Nanobody design against dynein light chain roadblock-type 2

The target is dynein light chain roadblock-type 2 from Lepeophtheirus salmonis.

Target sequence: MLVEEMEEKFKRIVSHTRNEDVLGGLIIDEEGSVIKSTLDNKLTETYADFIAELVSNARKLFRNLDDDVTFFRYTTKKFNVMIALDKSFLFVVLTSSYLASNVN

Starting nanobody, numbered sequentially rather than by an antibody scheme: QVQLVESGGGLVQPGGSLRLSCAASGFTIGDAPTNWYRQVPGQGLEWVTSILIDGSTYYADSVKGRFTVSRDNPKSTVSLQMNSLKPEDTGVYYCMAVLSVAELDKHWGQGTQVTVSS

Co-folded model of the target and the binder:
Amino acid sequence: MLVEEMEEKFKRIVSHTRNEDVLGGLIIDEEGSVIKSTLDNKLTETYADFIAELVSNARKLFRNLDDDVTFFRYTTKKFNVMIALDKSFLFVVLTSSYLASNVN
Amino acid sequence: QVQLVESGGGLVQPGGSLRLSCAASGFTIGDAPTNWYRQVPGQGLEWVTSILIDGSTYYADSVKGRFTVSRDNPKSTVSLQMNSLKPEDTGVYYCMAVLSVAELDKHWGQGTQVTVSS
């Protein structure tokens, strides 16, 4: 997959956000191998492993219902995490809305 | 000591242009995702644009096609070129750098006022 195609897919994911700062992202395969990341090494390794396992489990659930997962988003105390599934790749974007209303 | 200092704000007529600058010291600007926010009177902060460490850029829908963010690593600055300015672009513009994404270690500048009025 060309670098330009990867960047276009990231921009499409970001178009689904609102009033959130884009912190970075990563591309991983379904086994958690990192293809590309803008995050530090520790964060990249942690997120790659957890997201691959999360997606695998989510797919098992919905395939038992004759369905499949193509996109999901979750929010933690620190991050909003968006995951798009495209063929055998996972496109992950991290954003934050923390302090968006609290600048003095 | 980490510092961010915005400059380049001012009064401009609708349709005009301004170029904001965010000067960084105490860290490597190219290693930190950097963002522009604006504070409109009576409202919360609005995210305007981001520039990531790989140089990729993202914009709020309200400014796409009019604003351009860029970074000059040798000068340790991030700039925001604002064209076709509208009265609704009026506000205080802040730059913010994320020195650690994992810890959400965010550092803010003091802001620069942009006023778009005839």

All structures and binding effects described here are computed predictions, not measurements.

A quick pass on the first candidate, D54->F in the binder's CDR2, suggests that it hurts predicted binding. D54 forms a salt bridge with the target's K36 and rests against T38. Phenylalanine cannot pair with that charge, which probably matters, although the mutant yields no dependable model of the complex. The starting design remains the current lead.

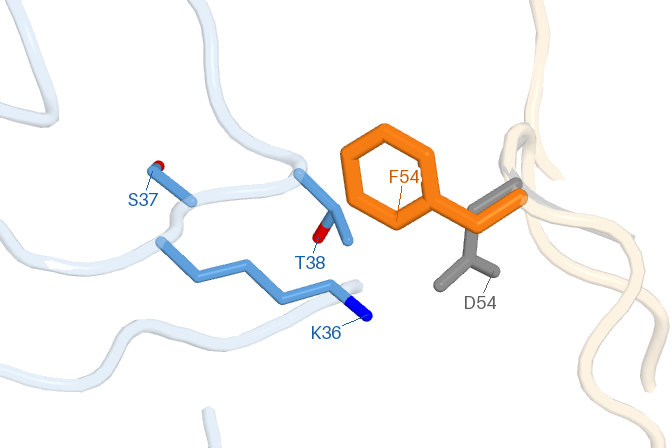
D54->F overlaid on the earlier pose near target K36 and T38, with the old side chain gray, the new one orange and target residues blue. The close-ups each come from a single predicted structure, whose polar contacts are dashed; the text counts only contacts that most of the models share.

The thing to know about V101->W with L104->E is that the pair greatly weakens the predicted interaction. Both sit in CDR3, where V101 meets the target's L23, L43 and F79, and L104 lies against K78 and F79. The mutant cannot be placed reliably. Added bulk and a new charge could each disturb this largely hydrophobic patch, and both mutations are dropped.

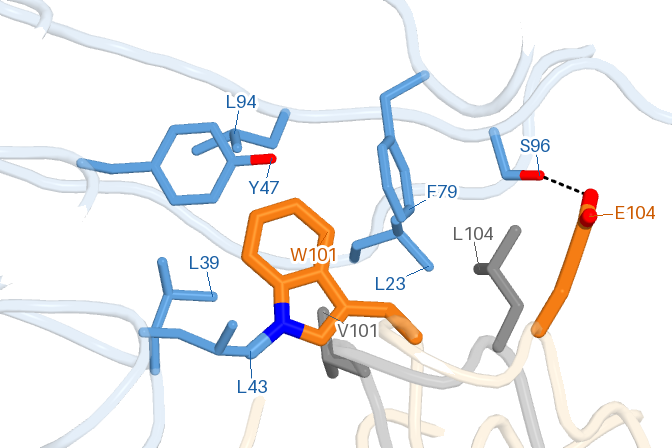
V101->W and L104->E among target L23, L43 and F79.

The binder is next altered by Y58->N and L104->Q. Its predicted grip is thereby loosened a great deal, leaving no trustworthy pose. Y58 in CDR2 covers the target's helix residues K11 and V14 along with strand residue V22. Amides at 58 and 104 plausibly give up nonpolar burial in two places, but their effects cannot be separated.

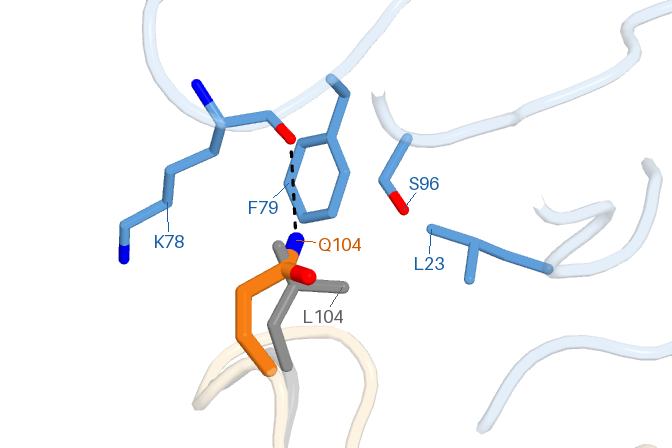
L104->Q near target L23, K78, F79 and S96.

As far as predicted binding goes, N35->W with L104->W is strongly detrimental. N35 in CDR1 only grazes the target's D21 and V22, while L104 already sits against K78 and F79. The modelled arrangement becomes uncertain, perhaps because one or both indole rings lack room. The current lead is unchanged.

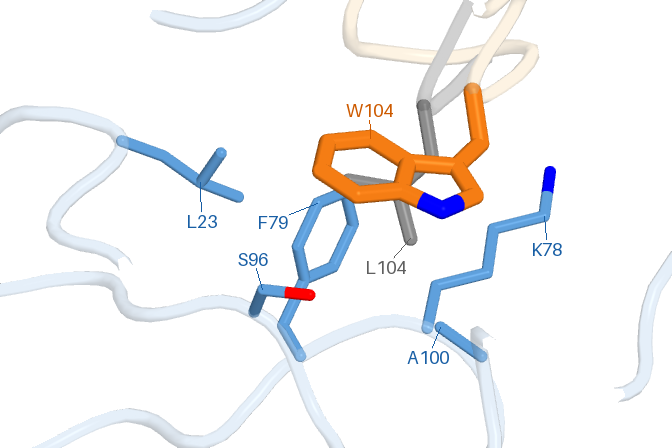
L104->W near target K78, F79 and A100.

Relative to the current lead, I53->N, S100->N and E103->D together make a better predicted binder. In CDR2, N53 replaces a nonpolar contact with the target's T38 by a hydrogen bond to that residue's backbone. In CDR3, E103 only brushed target K78, whereas D103 hydrogen bonds through its own backbone to target N102. Binder position 100 has no lasting contact before or after, and P33 in CDR1 gains contact with target L23. The new hydrogen bonds may explain the gain, though no single mutation can be credited. All three enter the current lead.

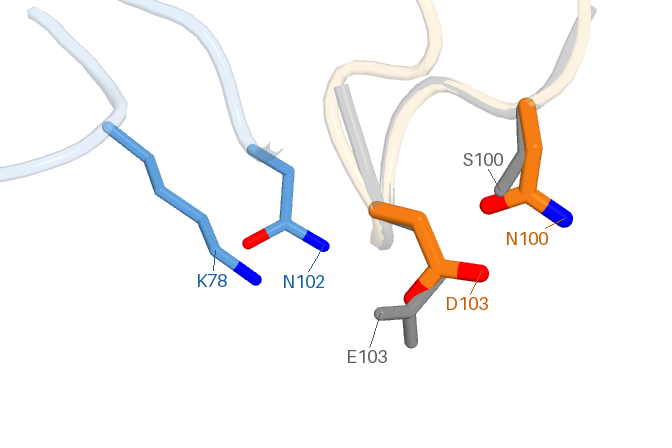
E103->D and S100->N with target K78 and N102.

The predicted outcome of L52->F, D103->K and L104->I for engagement of the target is a large loss. In CDR2, F52 keeps the target's V22 and G24 but trades L23 for T38. K103 loses the bond to target N102, and I104 keeps K78 and F79 while exchanging A100 and S101 for L23 and S96. The whole binder shifts: its K106 gains packing against target D21, but P33, Y37 and W47 lose theirs against L23, D21 and N19, respectively. The shift appears to cost more than it gains, and none of the three is kept.

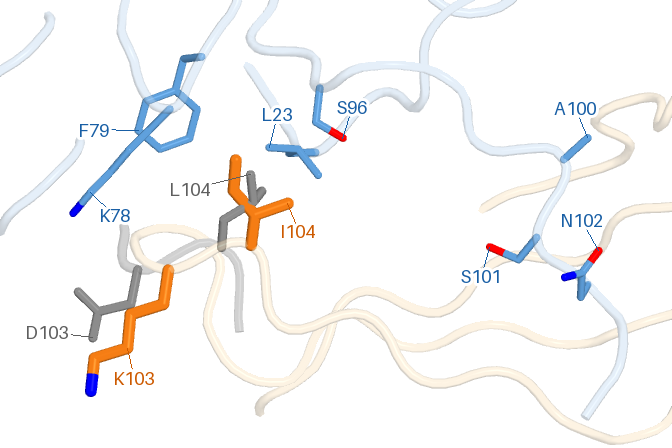
L104->I and D103->K near target K78, F79, S96 and N102.

At a quick pass, V101->F seems to hurt predicted binding badly. Valine fits among the target's L23, L43 and F79, whereas phenylalanine leaves the complex without a convincing model. Since both side chains are nonpolar, size or shape is the likely problem, consistent with the earlier candidate carrying tryptophan here.

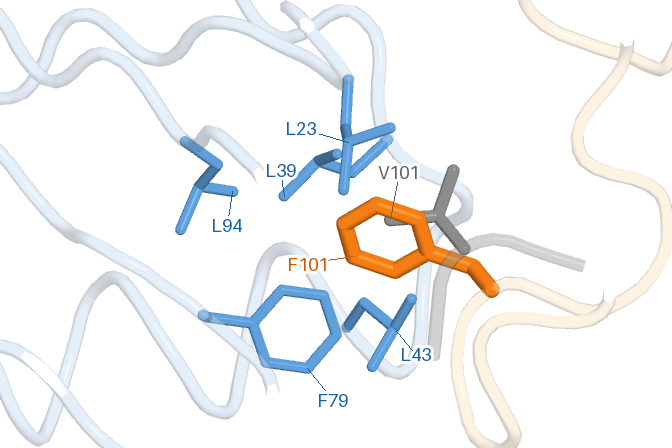
V101->F among target L23, L43 and F79.

The main point about L104->W alone is that it sharply weakens the modelled interaction. In the current lead, L104 contacts the target's K78, F79, A100 and S101; with tryptophan, the binder's position is unresolved. This mutation therefore does damage without N35->W alongside it, presumably because the site cannot accommodate a broad, rigid ring.

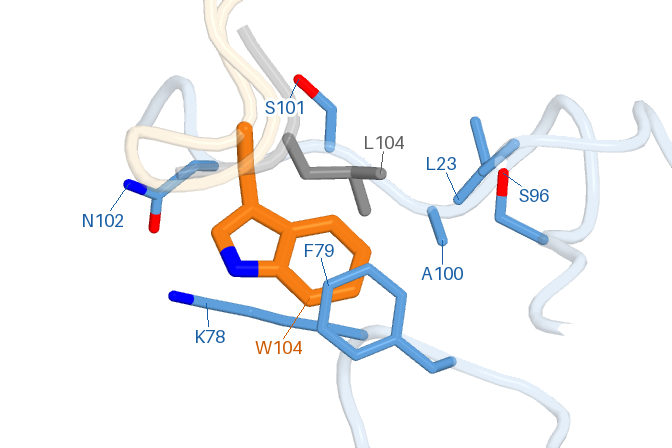
L104->W overlaid on the earlier pose beside target K78, F79, A100 and S101.

The next candidate carries L52->R. Its predicted hold on the target is much looser. L52 lies along the target's V22, L23 and G24, a strand segment with no charged side chain to pair with arginine. No reliable pose emerges, and the cost of burying a long, charged group is a reasonable explanation. The current lead stands.

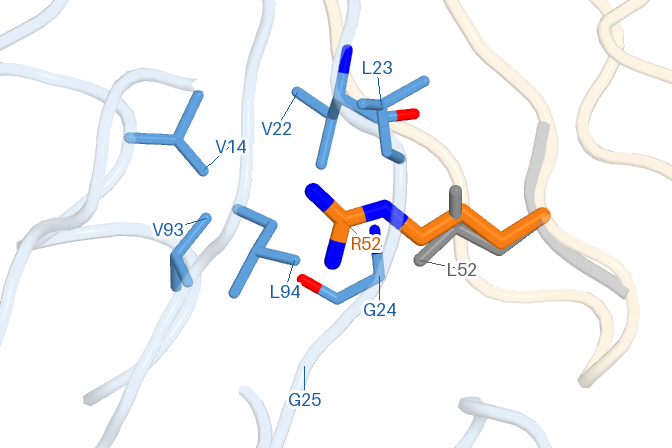
L52->R overlaid on the earlier pose beside target V22, L23 and G24.

For predicted binding, Y58->D is highly detrimental. The tyrosine spans the target's F10, K11, V14 and V22 in the current lead, and the aspartate mutant cannot be positioned with confidence. Although K11 offers a positive charge, this site seems to need a broad surface against its nonpolar atoms, which neither aspartate nor the earlier asparagine supplies.

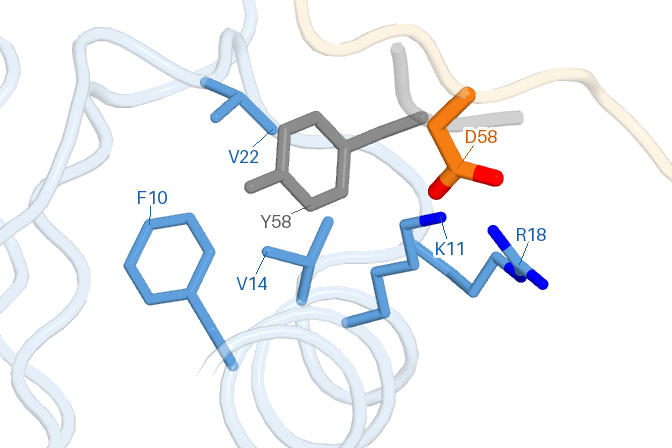
Y58->D near target F10, K11, V14 and V22.

Compared with the current lead, L52->I is predicted to bind the target better. Isoleucine keeps the contact with target V22, gives up L23 and G24, and reaches T38. Its size and hydrophobicity match those of leucine, so branching closer to the backbone probably gives a better fit. Reaching T38 is no guarantee in itself, since F52 also does so in a much poorer candidate. I52 joins the current lead.

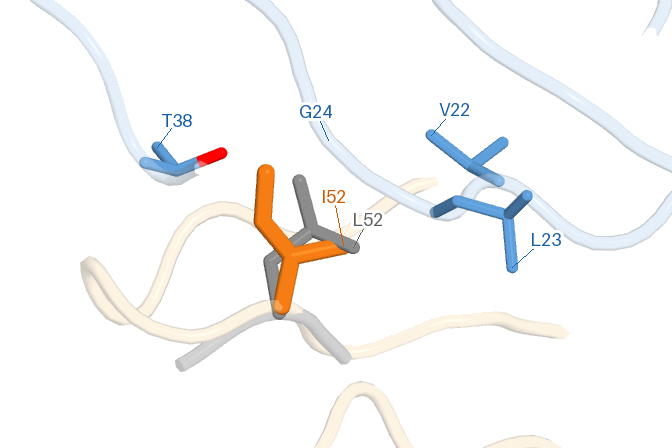
L52->I with target V22, L23, G24 and T38.

The result of S50->R, Y58->R and M96->Y is a steep loss in predicted engagement. S50 in CDR2 sits against the target's V22 and hydrogen bonds to its backbone, Y58 covers the neighboring helix, and M96 in CDR3 contacts target D21. No credible complex is obtained. Crowding at 50 or 96 and removal of the ring at 58 are all possible causes, and the set is discarded.

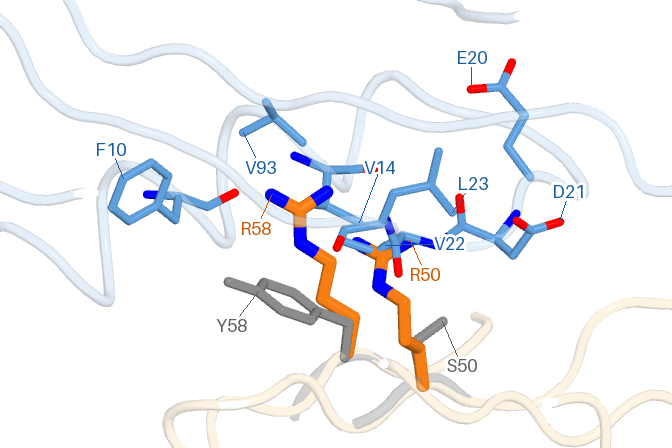
Y58->R and S50->R overlaid on the earlier pose near target F10, V14, D21 and V22.

On a quick pass, L104->V appears to hurt predicted binding. The current lead's leucine touches the target's L23, K78, F79 and S96, while valine retains only K78 and F79. The binder's V101 also loses target L43. The shorter side chain may seat CDR3 less snugly, so even this conservative mutation is left behind.

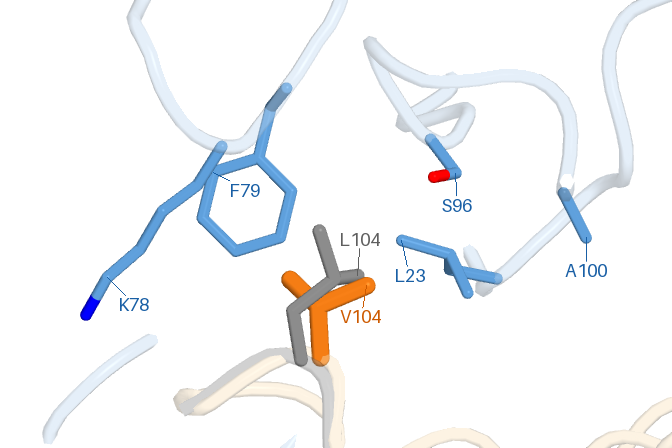
L104->V near target L23, K78, F79 and S96.

What matters about P33->W with V98->W is that the combination severely weakens the predicted interaction. The binder's P33 in CDR1 and V98 in CDR3 both lean on the target's L23. With tryptophans there, the pose is indeterminate. Overfilling the space around L23 is a plausible cause, though either mutation could be responsible.

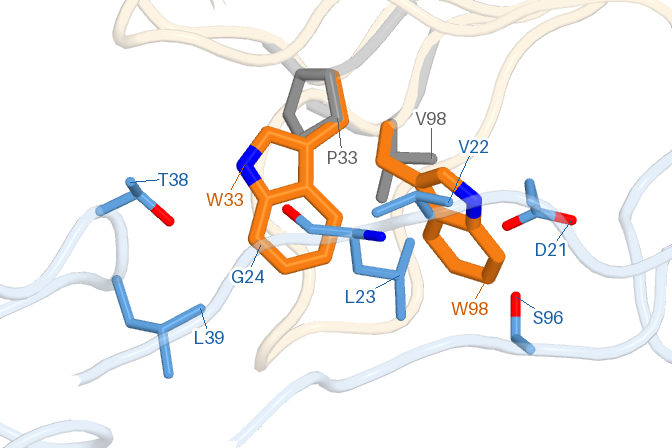
V98->W and P33->W overlaid on the earlier pose around target V22, L23 and G24.

The binder is then altered by N53->Y. Its modelled grip is loosened. Asparagine hydrogen bonds to the backbone of target T38, whereas tyrosine makes only glancing contact with that residue. The ring apparently gives up an interaction without supplying a replacement, and N53 stays in the current lead.

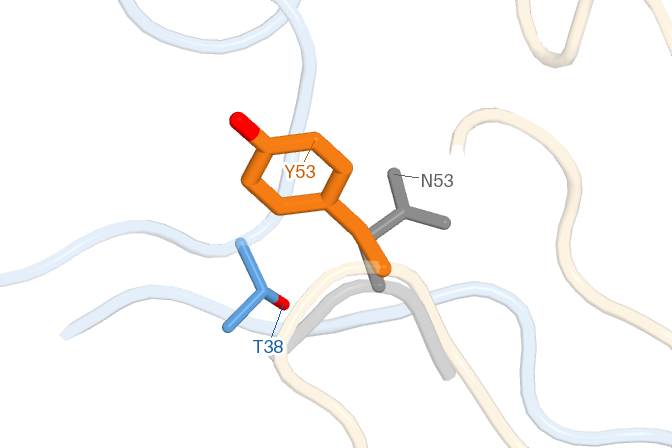
N53->Y beside target T38.

Where predicted binding is concerned, N35->Y, N53->H and H107->N are together very detrimental. N35 now rests against the target's D21, N53 bonds to the T38 backbone, and H107 in CDR3 has no persistent target contact. The mutant gives no dependable pose. As with the earlier tryptophan, a ring at 35 may crowd the interface, but neither candidate isolates that effect.

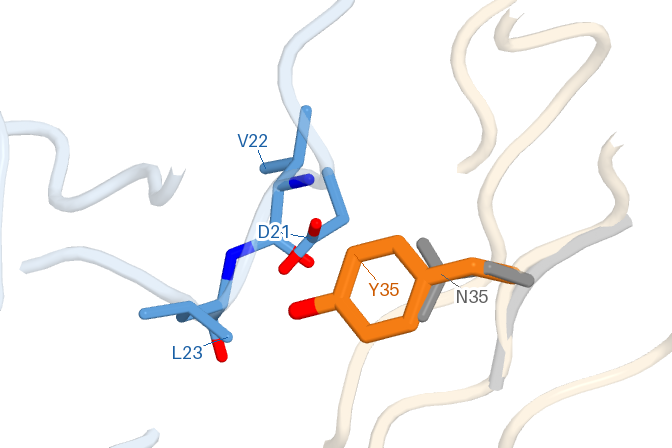
N35->Y overlaid on the earlier pose near target D21, V22 and L23.

Relative to the current lead, N53->R with K106->R makes a better predicted binder. R53 gives up the backbone hydrogen bond but lies against the target's T38 and D40, where the nearby acid may suit its charge, although no salt bridge is seen. In CDR3, R106 preserves lysine's salt bridge to target D21 and its hydrogen bonds to S96 and the S97 backbone, and adds contact with target Y98. The binder's L104 loses L23 and S96, so those contacts are evidently dispensable here. The added packing may account for the gain, but the two contributions cannot be separated. Both mutations are kept.

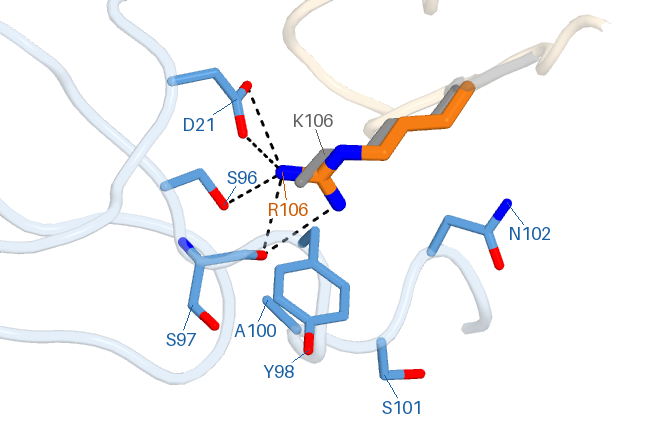
K106->R with target D21, S96, S97 and Y98.

This last candidate is the best overall. It differs from the start by L52->I, I53->R, S100->N, E103->D and K106->R, has a confidently modelled interface, and is predicted to bind far better.

Final sequence: QVQLVESGGGLVQPGGSLRLSCAASGFTIGDAPTNWYRQVPGQGLEWVTSIIRDGSTYYADSVKGRFTVSRDNPKSTVSLQMNSLKPEDTGVYYCMAVLNVADLDRHWGQGTQVTVSS

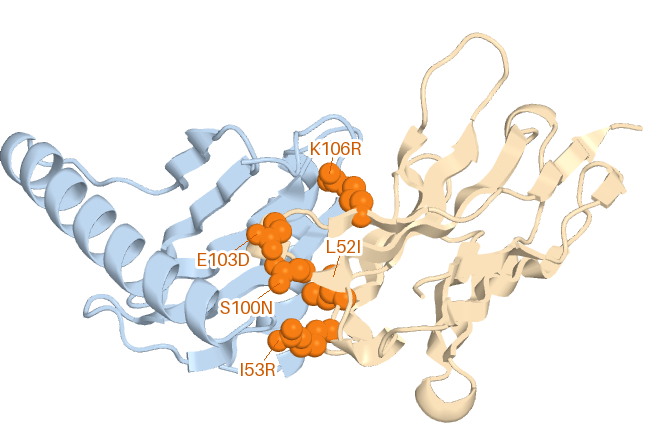
The final complex, with the target pale blue, the binder pale orange and side chains that differ from the start as orange spheres.

The predictions favor compact nonpolar side chains against the target's V22, L23, L43 and F79. On the binder, that means isoleucine at 52, valine at 101 and leucine at 104, with P33 and V98 retained around L23. Tyrosine at 58 suits the surface formed by target F10, K11, V14 and V22.

Around these contacts, the models favor complementary charges and hydrogen bonds: binder D54 facing target K36, a basic residue at 106 facing D21, and R53 along T38 and D40, with arginine at 53 and 106 supported only as a pair. Binder S50 and the backbone of A102 bond to target V22 and K78, respectively. The framework also takes part, with Y37, L45, W47 and W108 engaging target N19 through D21 and Y98, although those positions are never varied.

The single mutations to avoid, by these predictions, are aromatic rings at 53, 54, 101 or 104, valine at 104, arginine at 52 and aspartate at 58. Bulky replacements at 33, 35, 50, 96 and 98 are also suspect, though they appear only in combinations. Overall, the modelled interface favors changes in shape and reach that preserve its hydrophobic fit and salt bridges.